Designing a nanobody against the LppP/LprE lipoprotein

The target is the LppP/LprE lipoprotein of Corynebacterium humireducens, or possibly one domain of it: MRRLLPALALPLLLVACADAEHCGVDTEAAAIHDNIHRVPPPTLEGEGWEYYGHSDYDPCADLSYAVVFVTGSTHAQKQNQIMLFHRGEYLGVGLLAPQVYRHWEGDGQEVHVRLIDYEAMEADGAPNAAAANYEVDLTFRWNGERVEPVGRIPNLGHAE

The starting nanobody, numbered sequentially along its chain, is: QVQLVESGGGLVQAGGSLRLSCAASGYTSSIYYMGWFRQAPGKEREGVAAMILRDGTTLYADSVKGRFTISRDKGKNTVYLQMDSLKPEDTATYYCAANIARSIGYFRFQWGQGTQVTVSS

This is the structural model for those sequences.
Amino acid sequence: MRRLLPALALPLLLVACADAEHCGVDTEAAAIHDNIHRVPPPTLEGEGWEYYGHSDYDPCADLSYAVVFVTGSTHAQKQNQIMLFHRGEYLGVGLLAPQVYRHWEGDGQEVHVRLIDYEAMEADGAPNAAAANYEVDLTFRWNGERVEPVGRIPNLGHAE
Amino acid sequence: QVQLVESGGGLVQAGGSLRLSCAASGYTSSIYYMGWFRQAPGKEREGVAAMILRDGTTLYADSVKGRFTISRDKGKNTVYLQMDSLKPEDTATYYCAANIARSIGYFRFQWGQGTQVTVSS
Repeated sequence: MRRLLPALALPLLLVACADAEHCGVDTEAAAIHDNIHRVPPPTLEGEGWEYYGHSDYDPCADLSYAVVFVTGSTHAQKQNQIMLFHRGEYLGVGLLAPQVYRHWEGDGQEVHVRLIDYEAMEADGAPNAAAANYEVDLTFRWNGERVEPVGRIPNLGHAE
Repeated sequence: QVQLVESGGGLVQAGGSLRLSCAASGYTSSIYYMGWFRQAPGKEREGVAAMILRDGTTLYADSVKGRFTISRDKGKNTVYLQMDSLKPEDTATYYCAANIARSIGYFRFQWGQGTQVTVSS
């Protein structure tokens, strides 16, 4: 009797069966921690990102987010970034360049954000103290194939 | 202060190629990323391609993936956009732009003057 045929198939079958999903918001999800190193760096050299629990990550959601903040900042306005996920898969960031997002909210299909429009501040000659007057809305939407930004994209922001 | 100067635009037939250049001068160590944007008459400005200069990370609009390539001249602050397999819908004014890093995390922006790309059918 030949004994060589079944050994190569068993590992693949076990991997395929092990991927049962657990639906629901999980702000402690390994997917956030495991992918934070893939977020493009903060604008200040030598800085990194840190996760403080701001997320609606859900492996069953078409779109969910995690917010990460620059480490070591002592200023009132912290640079941050939005990580986006589709059904547990990390997609990348909402906008390539870091921002000062002031609000984030998701419903499993869309992520609504509000961020400071420094482009508009510069055009008006506005001081940094006026930044609260320059918050703008932007929505990231899962369109069935990719993330689509809805609204004007401020601050030279390329959507991924 | 940073200044950006684009060059390389022109008229080309569909299926042809162009290479855009963006030369940065002035206080260029402050540049976080450089990118290309385009705007056709009556349309909103859209991002085309970008590069984070510190680590070479690139991003492309879906409409140009596989056709356009962003690159840089190492040791000079010049960024290129190689545009292959051009289509009439690529007709636009192409702008180079830079995101300027600040010590406190605020952004400043610099735009080039723009260069016209016209793709005839």

All structures and binding changes here come from a computational model of the interface, and none is measured.

With arginine in place of Asn99 and asparagine in place of Arg102, both in CDR3, the binder is predicted to bind the target more avidly. Asn99 only grazes the target, whereas the longer arginine lies against target Ala97 and Pro98 and hydrogen-bonds to the Pro98 backbone. Position 102 stays peripheral. The new bond is a plausible source of the gain, though the replacements are not tested separately. This variant becomes the parent sequence.

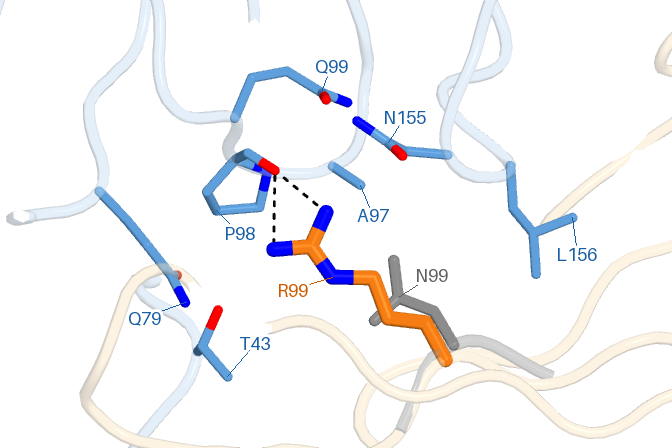
Arginine (new, orange) in place of Asn99 (old, gray), with target residues in blue, including Ala97 and Pro98. Here and below, any dashes link polar atoms that lie close in one sampled model; the text follows the consensus of the predictions, so the two can differ.

The next round evaluates arginine in place of Gly105 and tryptophan in place of Phe109, both in CDR3. This binder is predicted to bind far more weakly than the parent sequence. In the parent, the Gly105 backbone hydrogen-bonds to target Gln77 and Tyr118, and Phe109 sits against target Tyr118, Glu119, Asn155 and Leu156. The variant yields no reliable structure, so crowding by either larger side chain remains a conjecture.

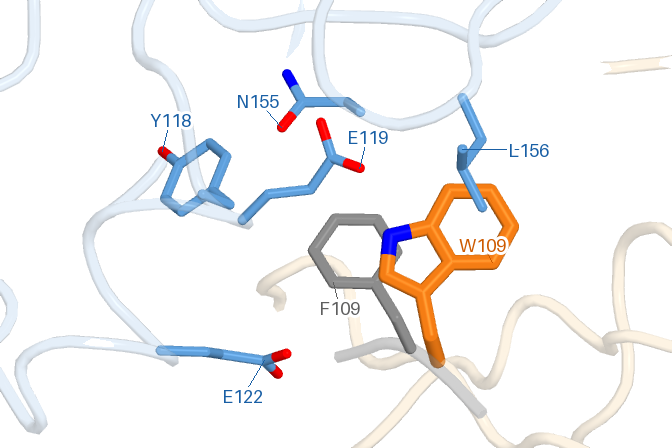
Tryptophan in place of Phe109, with target Tyr118, Glu119, Asn155 and Leu156.

Compared with the parent sequence, a variant carrying aspartate in place of Asn102 and leucine in place of Phe109 is computed to bind much more weakly. Leucine keeps most of the ring's neighbors but misses target Tyr118, suggesting that aromatic packing matters here. Asp102 hardly meets the target, although its charge could be unwelcome near an acidic surface.

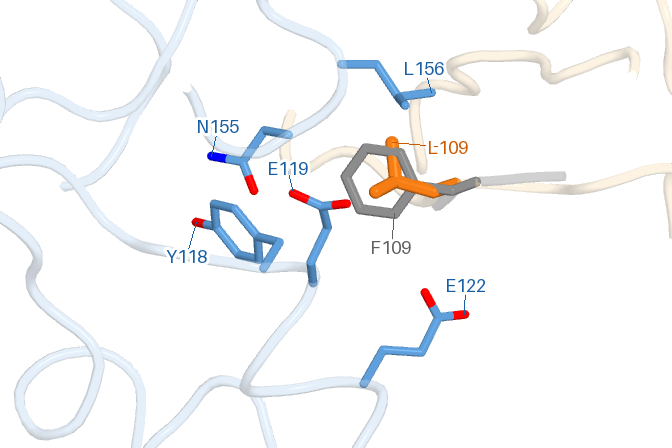
Leucine in place of Phe109, with target Tyr118, Glu119 and Leu156.

Where lysine stands in place of Arg99 and arginine in place of Asn102, predicted affinity falls steeply. No dependable complex emerges. Because Arg102 is the original residue, this variant differs from the starting nanobody only by Lys99. Positive charge alone therefore seems insufficient at 99, where arginine also offers a flat group rich in hydrogen-bond donors.

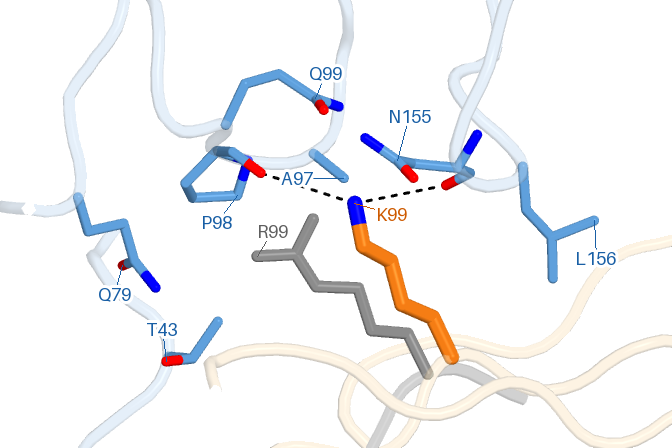
Lysine in place of Arg99, with target Ala97 and Pro98.

Assuming the binder acquires leucine in place of Tyr33 in CDR1 and arginine in place of Ile104 in CDR3, the complex is expected to be more stable. Leucine stays against target Leu156 but gives up the tyrosine's bond to that backbone and its contact with target Ala97. Arg104 finds no lasting partner, whereas the Ile104 backbone bonds to target Gln79. These losses do not explain the gain, but the whole binder shifts, bringing its Tyr32 to target Leu44 and Gln79 and its Ala50 to target Leu156. Both replacements enter the parent sequence.

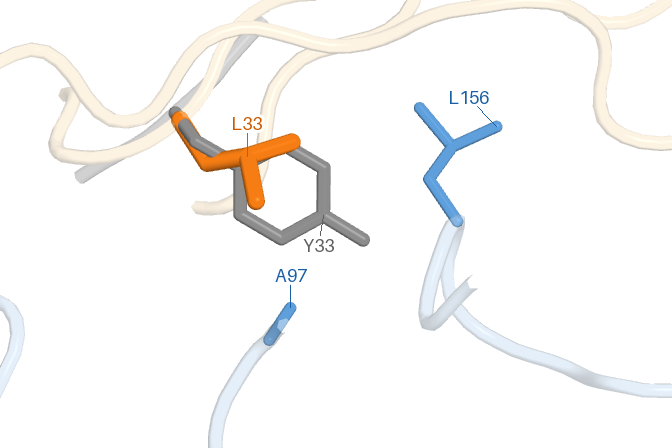
Leucine in place of Tyr33, with target Ala97 and Leu156 and the old binder overlaid on the new pose.

After the introduction of glutamine in place of Ala50 in CDR2 and histidine in place of Gly105, the binder is predicted to bind more loosely. Gln50 reaches target Leu96 and His158 and bonds to the Leu156 backbone. His105, however, loses the glycine's backbone bonds to target Ala76 and Gln77. The binder moves again, and its Leu33 leaves target Leu156. The new contacts apparently do not repay these losses.

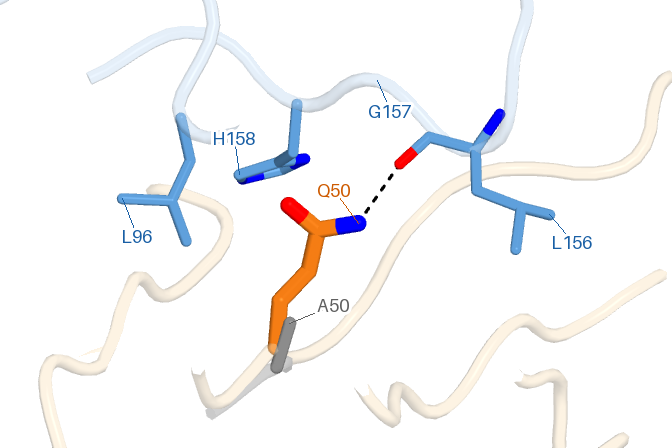
Glutamine in place of Ala50, with target Leu96, Leu156 and His158 and the old binder overlaid on the new pose.

With asparagine in place of Arg54 in CDR2 and proline in place of Gly105, the binder is expected to bind far less avidly. Arg54 runs along a target loop, bonding to the backbones of Pro42, Leu44 and Glu47, while the shorter asparagine reaches only Pro42. Proline, which has no amide hydrogen, touches target Asn128 but forfeits the glycine's backbone bonds. Either loss could be costly.

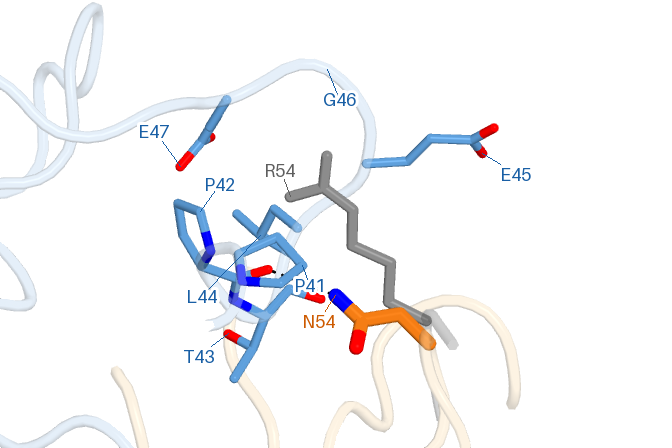
Asparagine in place of Arg54, with the target loop from Pro41 to Glu47.

Histidine in place of Tyr32 in CDR1 is evaluated together with glutamate in place of Tyr106 in CDR3. This binder is computed to bind more strongly than the parent sequence. His32 still rests on target Thr43 and Leu44, but its hydrogen bond goes to Thr43 instead of Gln79. Glu106 keeps target Gln77 and Asn128 and exchanges Ala76 for His75, polar surroundings that plausibly suit a carboxylate. The binder's framework Phe37 also settles against target Glu119 and Leu156. The pair shares the credit and joins the parent sequence.

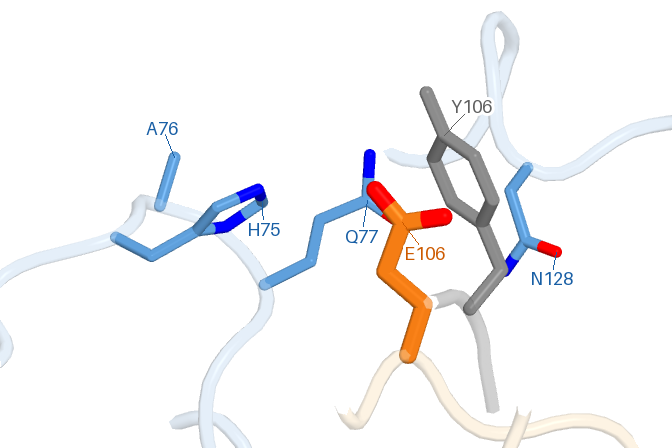
Glutamate in place of Tyr106, with target His75, Gln77 and Asn128.

Against this parent sequence, a variant with lysine in place of Gly35 in CDR1 and proline in place of Leu59 in CDR2 is predicted to bind much more weakly. Gly35 lies at the edge of target Leu156, and Leu59 covers target Leu96, Ala97 and His158. The variant cannot be placed with confidence. Lysine might bury a charge, or proline might distort its strand.

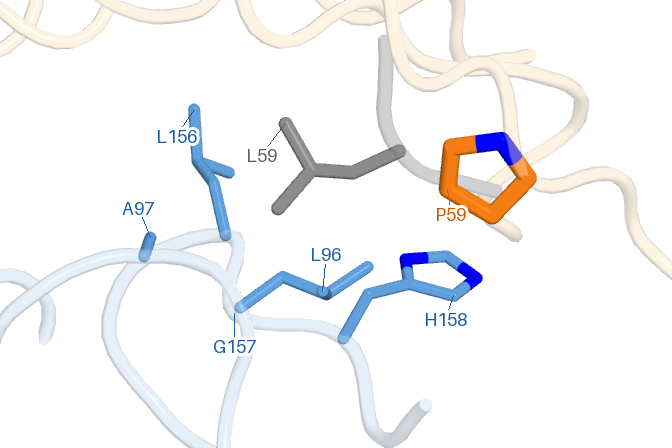
Proline in place of Leu59, with target Leu96, Ala97 and His158.

Where the binder has valine in place of Leu59 and serine in place of Arg99, its modelled affinity slips. Valine retains target Leu96 and His158 but no longer reaches Ala97, and serine loses the bond to the target Pro98 backbone. Both side chains seem too short, and the binder's His32 also loses its bond to target Thr43.

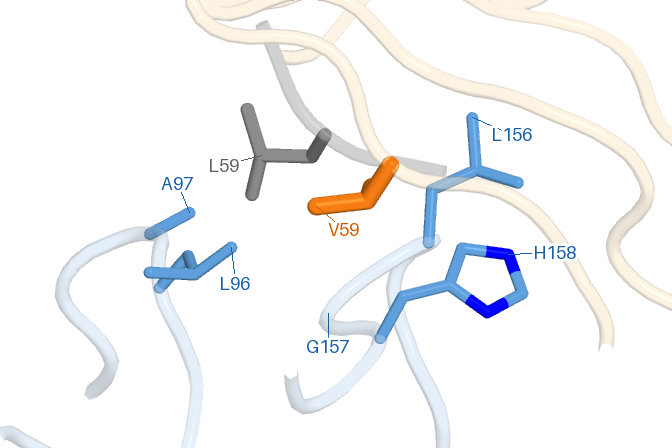
Valine in place of Leu59, with target Leu96, Ala97 and His158.

Given glycine in place of both His32 and Arg99, the complex is expected to be less stable. The hydrogen bonds to target Thr43 and Pro98 disappear with the side chains, as does the histidine's packing on target Leu44. The added backbone flexibility may carry a further cost.

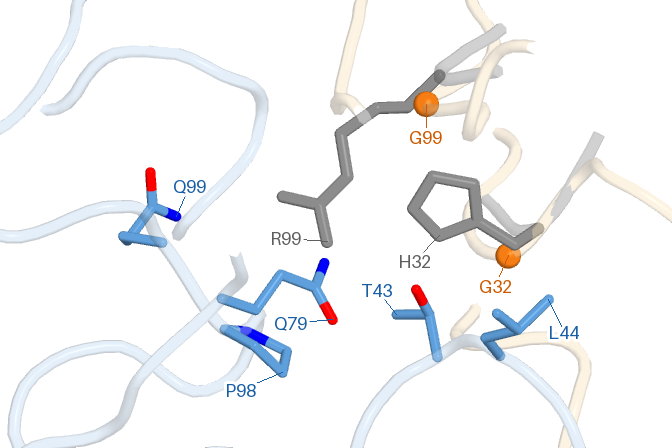
Glycine in place of His32 and Arg99, with target Thr43, Leu44 and Pro98.

Once it carries lysine in place of Arg104 and glycine in place of Glu106, the binder is expected to bind more loosely. Arg104 only skims the target, whereas the Lys104 backbone bonds to target His75, and Gly106 gains a backbone bond to target Gln77. Yet the glutamate's packing against target His75, Gln77 and Asn128 is gone, and the binder's His32 loses its hydrogen bond to target Thr43. Extra backbone bonds apparently fail to compensate.

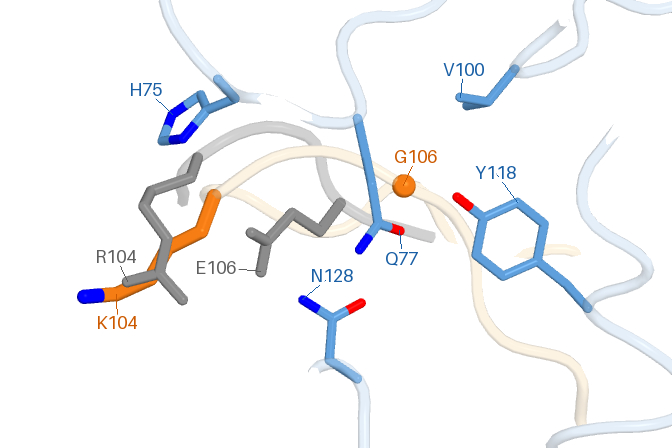
Glycine in place of Glu106 and lysine in place of Arg104, with target His75, Gln77 and Asn128.

With alanine in place of Leu33 and tyrosine in place of Asp55 in CDR2, the binder is predicted to bind much less avidly. The aspartate is marginal, while Tyr55 meets target Pro40, Pro41 and Leu96 and bonds to the Pro41 backbone. Ala33, however, falls short of target Leu156, and the binder's Phe37 loses that residue too. Hydrophobic cover of Leu156 may be worth more than the new patch.

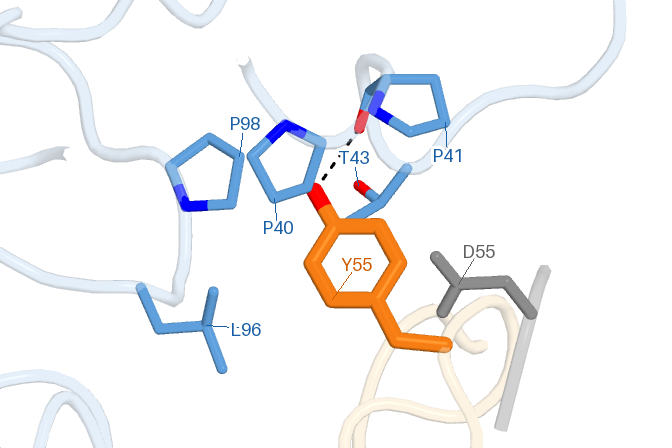
Tyrosine in place of Asp55, with target Pro40, Pro41 and Leu96.

The next round evaluates tyrosine in place of both Leu59 and Arg99. This binder is predicted to bind more weakly than the parent sequence. Tyr59 trades target Ala97 for Glu160, and Tyr99 keeps the bond to the target Pro98 backbone while adding Ala97 and Asn155. These contacts do not account for the decline, although the binder's His32 again loses its bond to target Thr43.

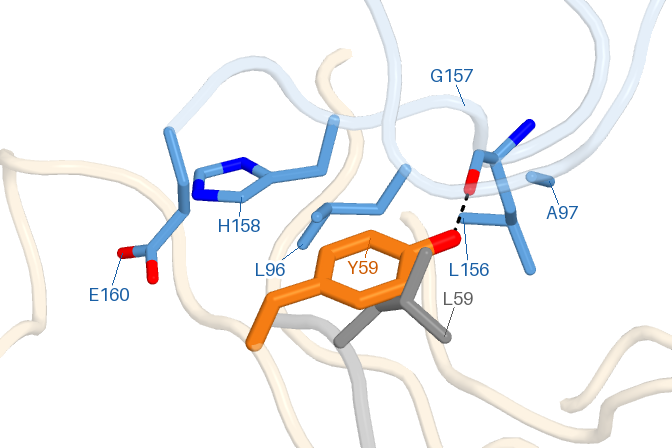
Tyrosine in place of Leu59, with target Leu96, Ala97, His158 and Glu160.

Beside the parent sequence, a variant with methionine in place of Arg54 and asparagine in place of Phe107 in CDR3 is computed to bind more weakly. Methionine still lies on target Pro41 and Thr43 but cannot reproduce the arginine's backbone bonds or its salt bridge with target Glu45. Phe107 nestles among target Gln79, Val100 and Tyr118, of which the small, polar asparagine retains only Tyr118.

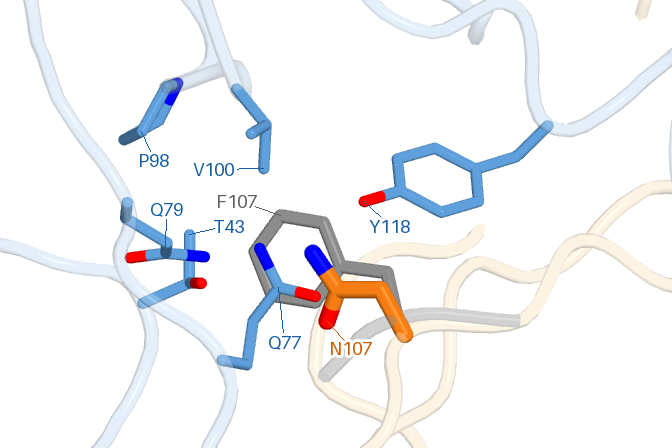
Asparagine in place of Phe107, with target Gln79, Val100 and Tyr118.

Where glycine stands in place of Arg54 and tyrosine in place of Phe107, predicted affinity drops sharply. Tyrosine preserves the ring's packing and hydrogen-bonds to target Gln79, though the backbone bond to target Asn128 is lost. Gly54 has no sustained hold on the target loop. Losing the arginine is the likelier cause, consistent with the other rounds at 54, but it is never replaced alone.

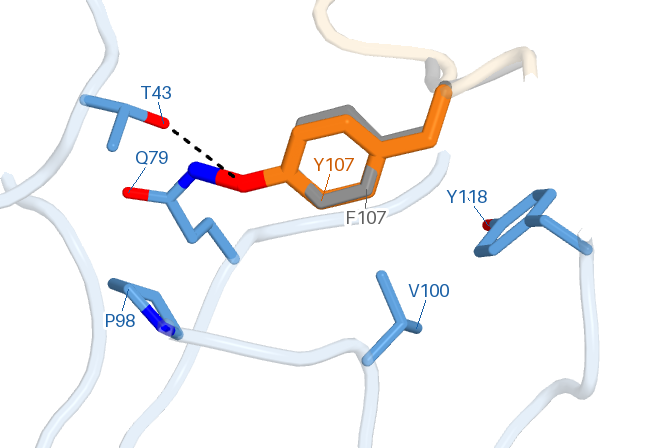
Tyrosine in place of Phe107, with target Gln79, Val100 and Tyr118.

The best design is thus the standing parent sequence, with His32, Leu33, Arg99, Asn102, Arg104 and Glu106. Its interface is modelled with confidence, and it is predicted to bind far better than the starting nanobody: QVQLVESGGGLVQAGGSLRLSCAASGYTSSIHLMGWFRQAPGKEREGVAAMILRDGTTLYADSVKGRFTISRDKGKNTVYLQMDSLKPEDTATYYCAARIANSRGEFRFQWGQGTQVTVSS

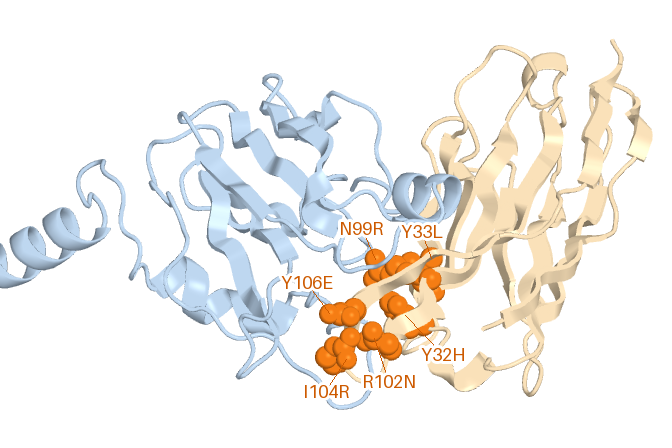
The whole final complex, with the target pale blue, the binder pale orange and side chains that differ from the start as orange spheres.

The predictions favor a binder that combines polar anchors with hydrophobic packing, although paired replacements leave individual contributions uncertain. The target loop from Pro41 to Glu47 appears to want a long, positive hydrogen-bond donor, arginine at binder position 54, with histidine at 32 beside target Thr43. Arginine at 99 suits the target Pro98 backbone. Leucines at 33 and 59 cover target Leu156 and the patch around Leu96, while phenylalanines at 107 and 109 meet target Tyr118. Glycine at 105 seems to let the backbone approach target Gln77, and glutamate at 106 fits the polar rim there.

The predictions discourage shortening these side chains, giving Gly105 a side chain, putting proline at 59 or lysine at 35, and treating lysine as equivalent to arginine at 99. They also discourage gaining new contacts at the expense of the established ones around target Thr43 and Leu156.